# Editing a helical minibinder against single-stranded DNA-binding protein

A tryptophan on one of the target's strands was the landmark of this site, with three side chains of the starting binder gathered against it. The target was single-stranded DNA-binding protein, and the binder was a 64-residue miniprotein that met it with two helices. All structures and outcomes here came from computation, and none was measured.

Target: MNKIAATGRVVADAELRFTAAGDPIASFRLASDVGFGDKKTTNWFACQIWGKRGEALAPHLTKGQQVTVFGQLTLREWTNKDGVKAISPDIRVDEIELQGGKQSTAPAKDGGSAPFHVTDEMIPF

Starting binder: SLEEEILFYEIKTNFYKDVLREIKEEKDPGALKQLKAYAKSMAEMLEYMRKEIEKMKAARAAAQ

Backbone model:
């Protein structure tokens, strides 16, 4: 078991899907920059928020939204066509903070993208 | 499970499509280089996942 905290931006609007059993899953990619200057690189994490929280949060997880995610990291192993092992980082999100550092005049999200942290009252529990 | 793997394959396929759109719009040469490398890795991973899903389907059919 592990715990990762990662800060970054949502790179494309989150997608809400439902399993065959009807369970919601919100999925998005997180771009997290590390380092400075010429050594700055971007890490892309595949993030999933399961259940009613995912369903409630998905409309707020739009392109450019700054977030901090907290959850379990899985390094998904796979083998490329040359037989070399590779890794894809997935985060199962336990907690997420939507940060209001991006002041938006964008009309579609004014009600949902306020600078406030998402609270228990906003997530059905 | 097979159903979960298919779900993640579909999710990651949509991510790949988004990256291809990002590549078309990106003007910064450094960012474009990183996006192209990421897209190549995603395409290889998707092909790996597809093959693993086919193996799982075959194993389930043989176990009936």
């Amino acid at each position: 078991m592990n715990k990762i905290a990662a800060t970054g931006r949502v790179v494309a609007d989150a997608e809400l899907r439902f399993t065959a059993a009807g369970d919601p899953i919100a999925s998005f990619r997180l771009a997290s920059d590390v380092g400075f200057g010429d050594k700055k690189t971007t890490n892309w994490f595949a993030c999933q928020i399961w259940g009613k929280r995912g369903e409630a949060l998905a409309p707020h997880l739009t392109k450019g939204q700054q977030v901090t995610v907290f959850g379990q990291l899985t390094l998904r192993e796979w083998t490329n066509k040359d037989g070399v092992k590779a890794i894809s980082p997935d985060i199962r999100v336990d907690e997420i903070e939507l940060q209001g550092g991006k002041q938006s005049t964008a009309p579609a999200k004014d009600g949902g993208s306020a600078p406030f942290h998402v609270t228990d009252e906003m997530i059905p529990f | 499970s097979l159903e979960e793997e298919i779900l993640f394959y579909e999710i990651k396929t949509n991510f790949y499509k988004d990256v291809l759109r990002e590549i078309k719009e990106e003007k910064d040469p450094g960012a474009l280089k990183q996006l192209k490398a990421y897209a190549k890795s995603m395409a290889e991973m998707l092909e790996y996942m597809r093959k693993e899903i086919e193996k799982m389907k075959a194993a389930r059919a043989a176990a009936q």

The binder's first helix lay across the target's strands, near R17, S27, R29 and D90. Its second helix reached the target's W44 and that landmark, W78. Each candidate carried one binder edit and was compared with the parent, the best design up to that point.

## N14D

Binder N14, in the first helix, hydrogen-bonded to target E15. Seemingly, the N14D candidate's predicted affinity was lower than the parent's. The aspartate formed a salt bridge with target R17 but also put a negative charge beside E15, and that repulsion probably outweighed the gain.

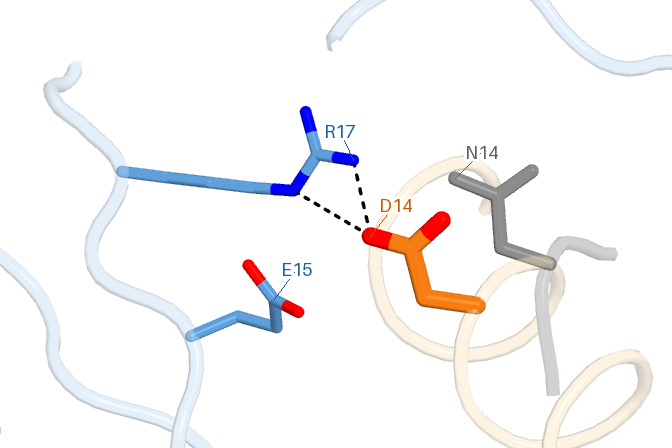
N14D beside target E15 and R17, with the old side chain gray, the new one orange and target residues blue. The close-ups each come from a single predicted structure, whose polar contacts are dashed; only those that persist from model to model count as bonds in the text.

## E5L

Near the start of the first helix, binder E5 formed a salt bridge with target R76. Introducing E5L gave looser predicted binding. Leucine found no steady partner, and a new hydrogen bond from binder K12 to target S88 apparently did not make up for the lost charge pair.

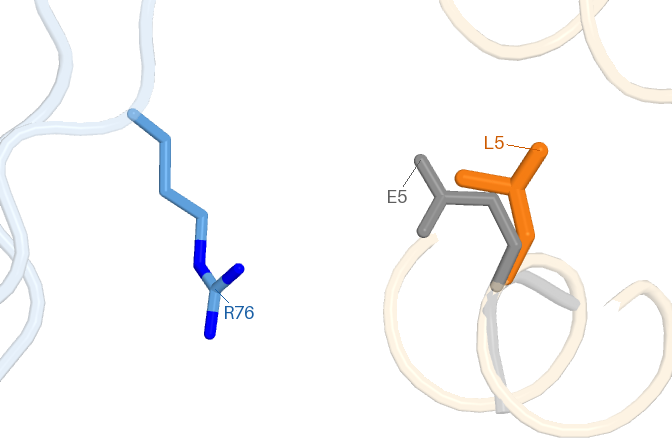
E5L shown with target R76.

## I11Q

Binder I11 rested against target R17 and S27. The I11Q candidate was predicted to bind far less strongly than the parent. It could not be placed reliably on the target, so there were no new contacts to read. Possibly a polar amide was a poor substitute for branched hydrocarbon against the arginine's stem.

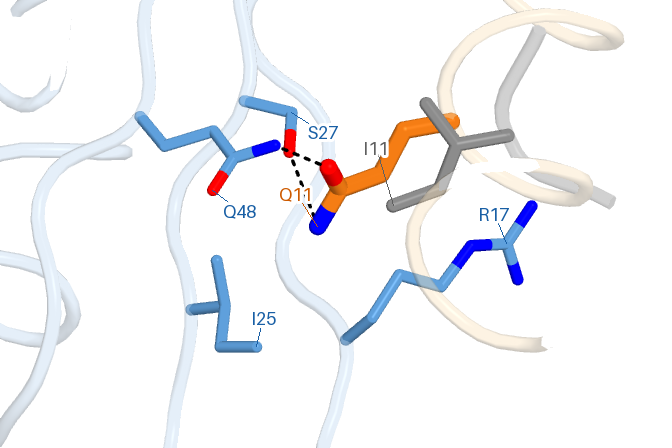
I11Q with target R17, I25, S27 and Q48.

## E22K

Farther along the first helix, binder E22 paired with target R29. With E22K, modelled binding was much weaker. Again no trustworthy pose emerged, though swapping an acid for a base would be expected to remove the salt bridge and repel the arginine.

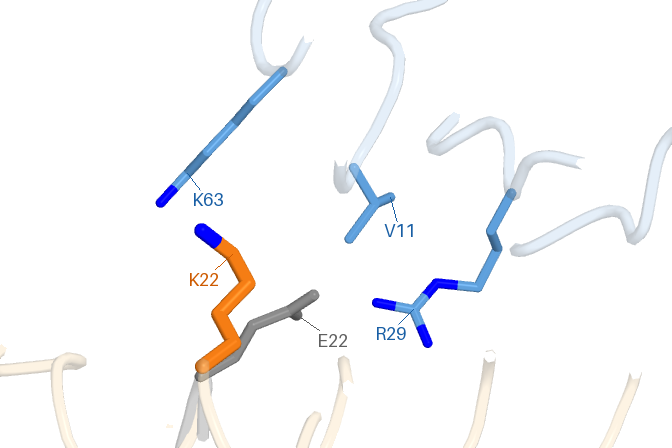
E22K near target V11, R29 and K63.

## K12Y

Binder K12 made a salt bridge with target D90. As for K12Y, it was predicted to bind more tightly, and it became the parent. The tyrosine hydrogen-bonded to D90 while lying against target A46 and R76. It likely succeeded by keeping a polar link to the acid and adding a ring's worth of packing.

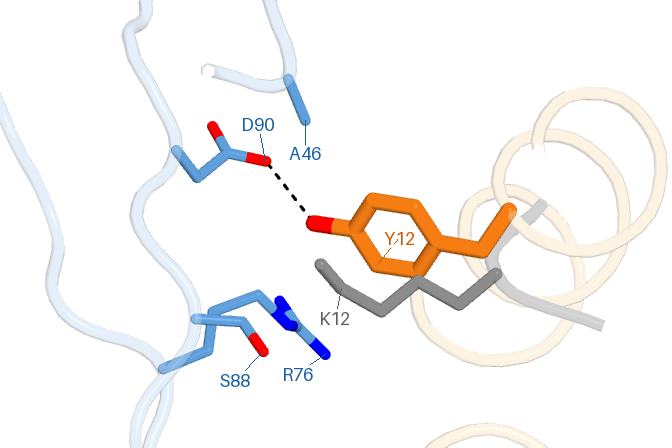
K12Y among target A46, R76, S88 and D90.

## F8W

In the new parent, binder F8 sat against target Q48 and W50. The computed affinity of F8W appeared lower. Tryptophan kept both partners and reached target R76, and binder N14 settled against target E15. However, binder K17 lost target F116, and binder K36 and A39 lost target F125, both in the C-terminal tail. The local contacts did not explain the decline.

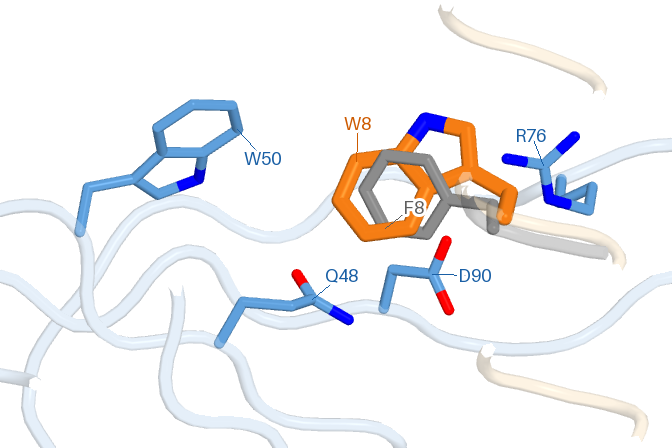
F8W with target Q48, W50, R76 and D90.

## E10W

Binder E10 lay along target R17 and formed a salt bridge with it. Putting in E10W loosened predicted binding. The tryptophan only grazed R17, and the pose shifted. Binder Q34 lost its hydrogen bond to the backbone of target T42, and contacts with the target's F116 and F125 disappeared. The bulky ring may have unsettled the fit beyond its own position.

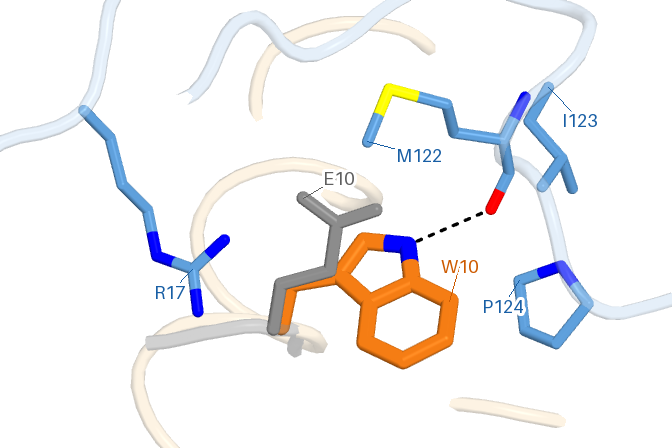
E10W with target R17, M122, I123 and P124.

## N14S

In this parent, binder N14 only brushed target E15. The N14S candidate bound more strongly in the prediction and was carried forward. Serine hydrogen-bonded to E15, and binder Y12 gained a hydrogen bond to target R76. A small neutral donor seemed to suit E15 better than either asparagine or a second acid. Binder E10's salt bridge with target R17 and the contacts with target F116 and F125 were lost, suggesting that none was essential.

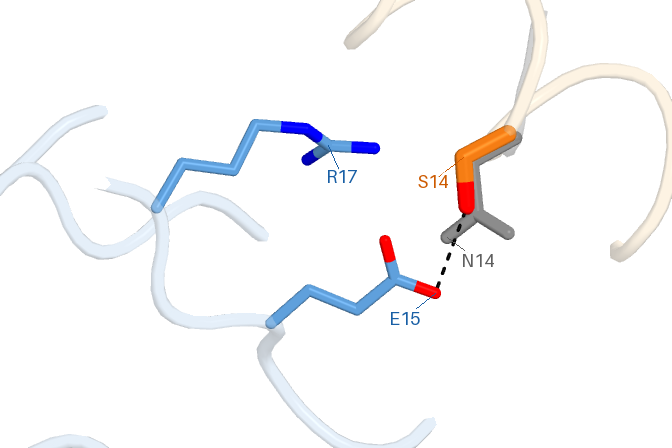
N14S beside target E15 and R17.

## E22I

Binder E22 still held its salt bridge with target R29. E22I was modelled as binding far more weakly than the parent. Isoleucine touched target V11, but binder Y38 came away from R29, and binder Q34 lost its bond to the target's T42 backbone. Together with the lysine result, this suggested that the acid itself mattered, since even an uncharged replacement was costly.

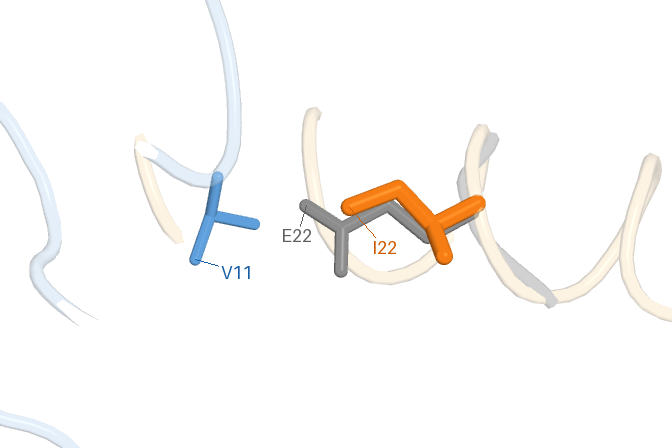
E22I near target V11, with the old binder laid onto the new pose.

## F15T

Binder F15, midway along the first helix, covered target S27, F28, R29 and A46. Predicted binding for F15T was much looser. Threonine reached only R29, and binder E22 switched from that arginine to target K63. Binder E10 regained its salt bridge to target R17, and binder Q34 added a hydrogen bond to target T42. These polar gains apparently could not replace a ring spanning the strands.

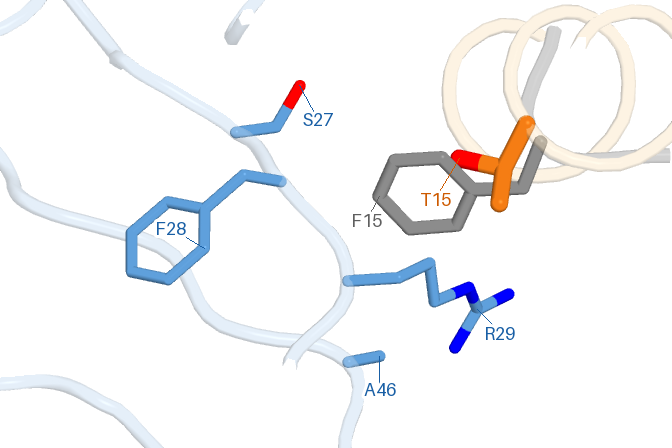
F15T over target S27, F28, R29 and A46.

## Y48K

On the second helix, binder Y48 leaned on target W78 and T79. The Y48K candidate's expected affinity fell below the parent's. Lysine still lay against W78 and hydrogen-bonded to the backbone of T79, but a flexible chain probably matched the tryptophan less well than a flat ring had.

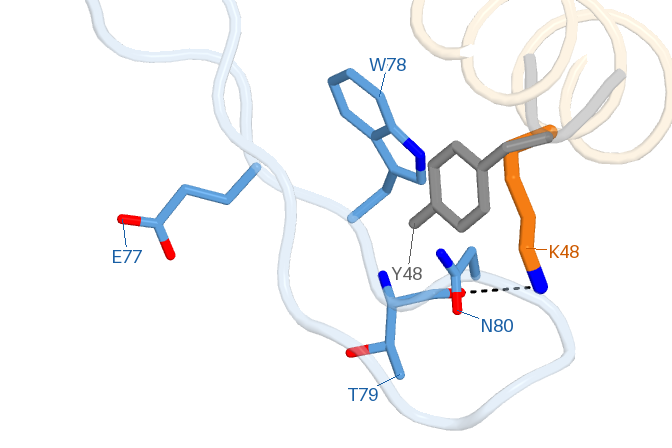
Y48K with target E77, W78, T79 and N80.

## Y48L

Y48L replaced the same binder tyrosine, which still touched target W78 and T79. This edit gave far looser predicted binding. Leucine kept W78 but missed T79, and binder E44 lost its hold on W78. Hydrophobicity alone seemed insufficient. Reaching T79, as tyrosine did and lysine managed through the backbone, may have explained the order of the three.

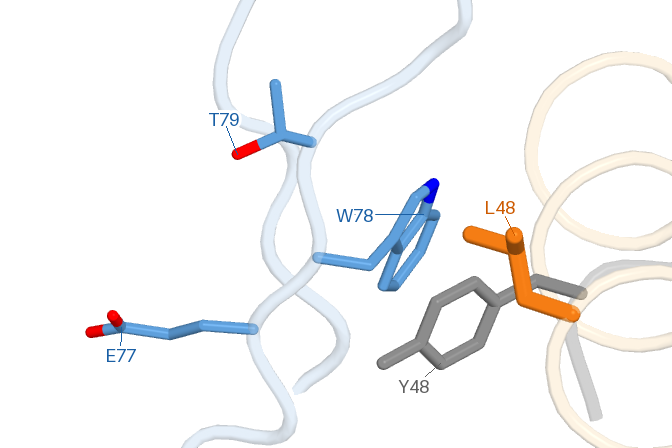
Y48L with target E77, W78 and T79.

## M45F

Binder M45 also nestled against target W78. The M45F candidate was computed to bind less strongly than the parent. Phenylalanine touched more of the target, namely R76, W78 and S88, but binder Y12 stopped packing against R76 and binder Y48 left target T79. The rigid ring likely crowded neighbours that methionine had accommodated.

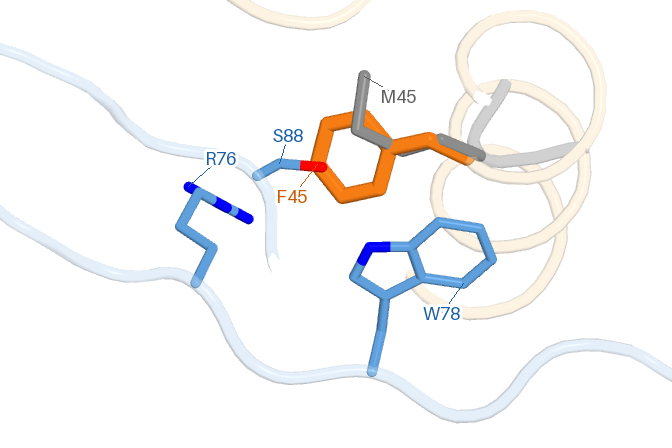
M45F among target R76, W78 and S88.

## E44K

Binder E44 was the third side chain against target W78. E44K bound more weakly in the model. Lysine kept the W78 contact, so the contacts offered no explanation. Repulsion from target K81 in the nearby loop was one possibility.

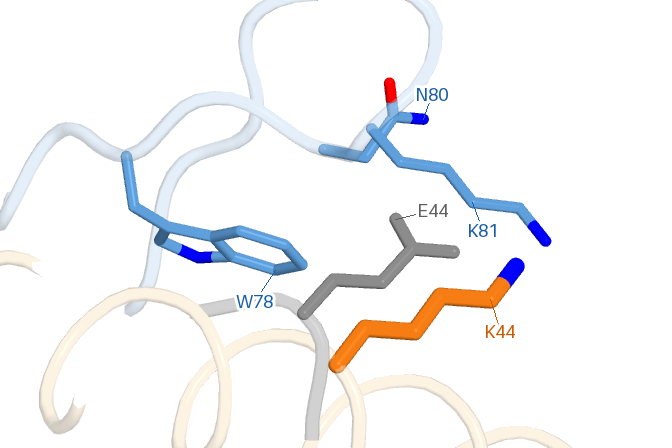
E44K near target W78, N80 and K81.

## Y12K

Binder Y12 packed against target A46 and R76 and hydrogen-bonded to R76 and D90. Y12K restored the original lysine, now alongside binder S14, and predicted binding was looser. Lysine recovered the D90 salt bridge and hydrogen-bonded to target S88, but gave up A46 and R76. That supported the idea that the ring's wider contact was worth more than the charge pair.

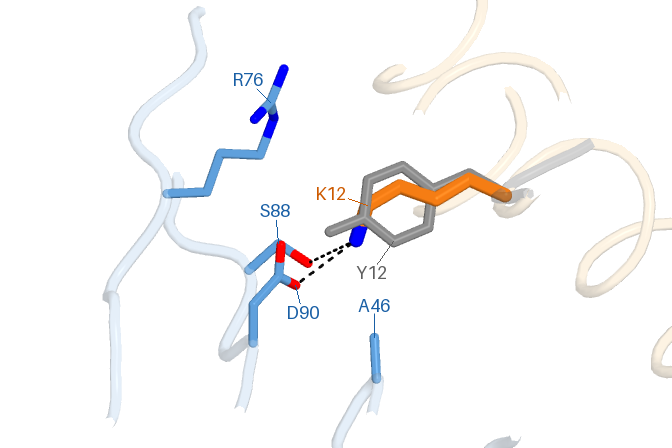
Y12K among target A46, R76, S88 and D90.

## V19A

Binder V19, in the first helix, made only glancing contact with target R29. The predicted affinity of V19A came out higher, and it became the parent. Alanine hardly touched R29 either, and the gains lay on the second helix. Binder Y38 hydrogen-bonded to R29, binder Q34 met target T41, and binder M45 reached target S88. Removing bulk may have let that helix settle more closely onto the target.

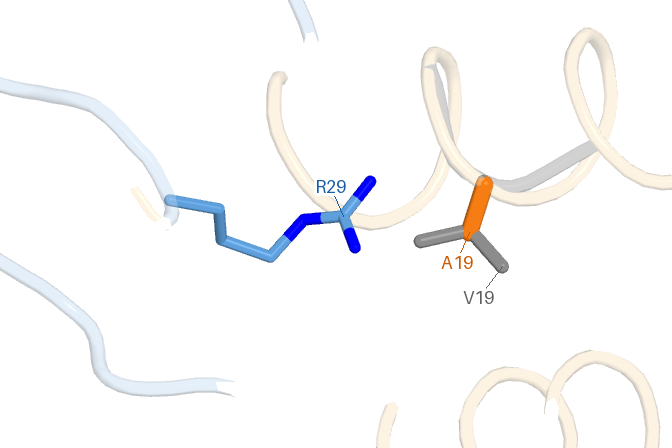
V19A beside target R29, with the old binder laid onto the new pose.

## Y12L

In this parent, binder Y12 hydrogen-bonded to target R76 and D90 and lay against R76. Introducing Y12L loosened modelled binding. Leucine made neither hydrogen bond and only skimmed target A46, although binder F8 picked up R76. Lysine had offered polarity and leucine hydrocarbon, whereas the site seemed to prefer tyrosine's combination of ring and hydroxyl.

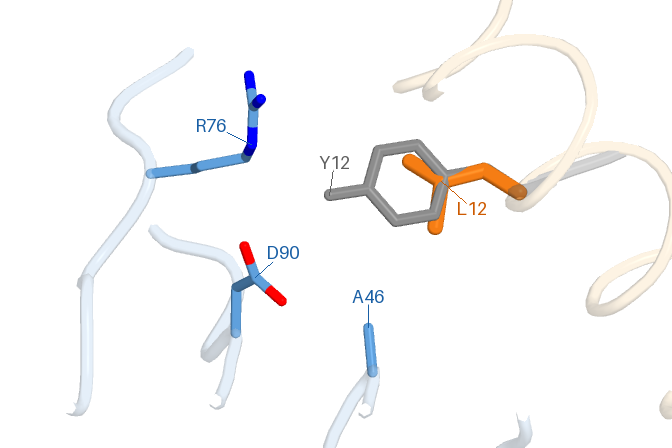
Y12L with target A46, R76 and D90.

## I6L

Binder I6 had no lasting contact with the target. The I6L candidate was predicted to bind about as strongly as the parent, which was retained. Leucine found no steady partner either, as one might expect of a conservative swap outside the main interface.

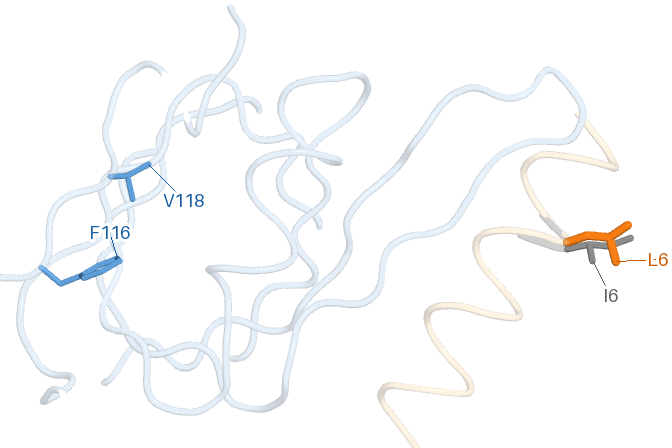
I6L with target F116 and V118.

## What the predictions favored

The best design carried K12Y, N14S and V19A. It was predicted to bind far better than the starting binder, and its interface was modelled with confidence.

Final binder: SLEEEILFYEIYTSFYKDALREIKEEKDPGALKQLKAYAKSMAEMLEYMRKEIEKMKAARAAAQ

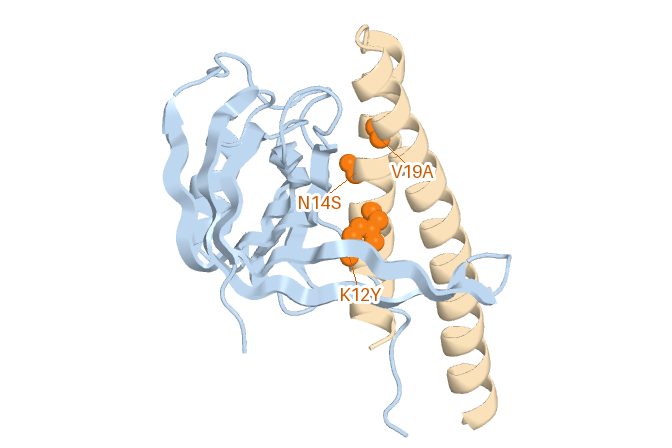
The final complex, with the target pale blue, the binder pale orange and the side chains that differ from the start as orange spheres.

On the first helix, the predictions favored a hydrophobic face across the target's strands, with binder F8 on Q48 and W50, isoleucine at 11 on R17 and S27, and binder F15 over S27, F28, R29 and A46. Polar matches bordered it: an acid at binder 22 for target R29, another at 5 for target R76, tyrosine at 12 linking target R76 and D90, and serine at 14 for target E15. Alanine was preferred to valine at binder 19.

On the second helix, target W78 was best served by the binder's original E44, M45 and Y48, with the tyrosine also reaching target T79. Binder Q34, L35 and Y38 covered target W44, though they were never edited.

The predictions disfavored an acid beside target E15, loss of the acid facing target R29, a polar residue at binder 11, lysine at 44, and giving up the rings at 12, 15 or 48. They also disfavored bulkier aromatics at binder 8, 10 and 45, even where the larger side chain touched more of the target.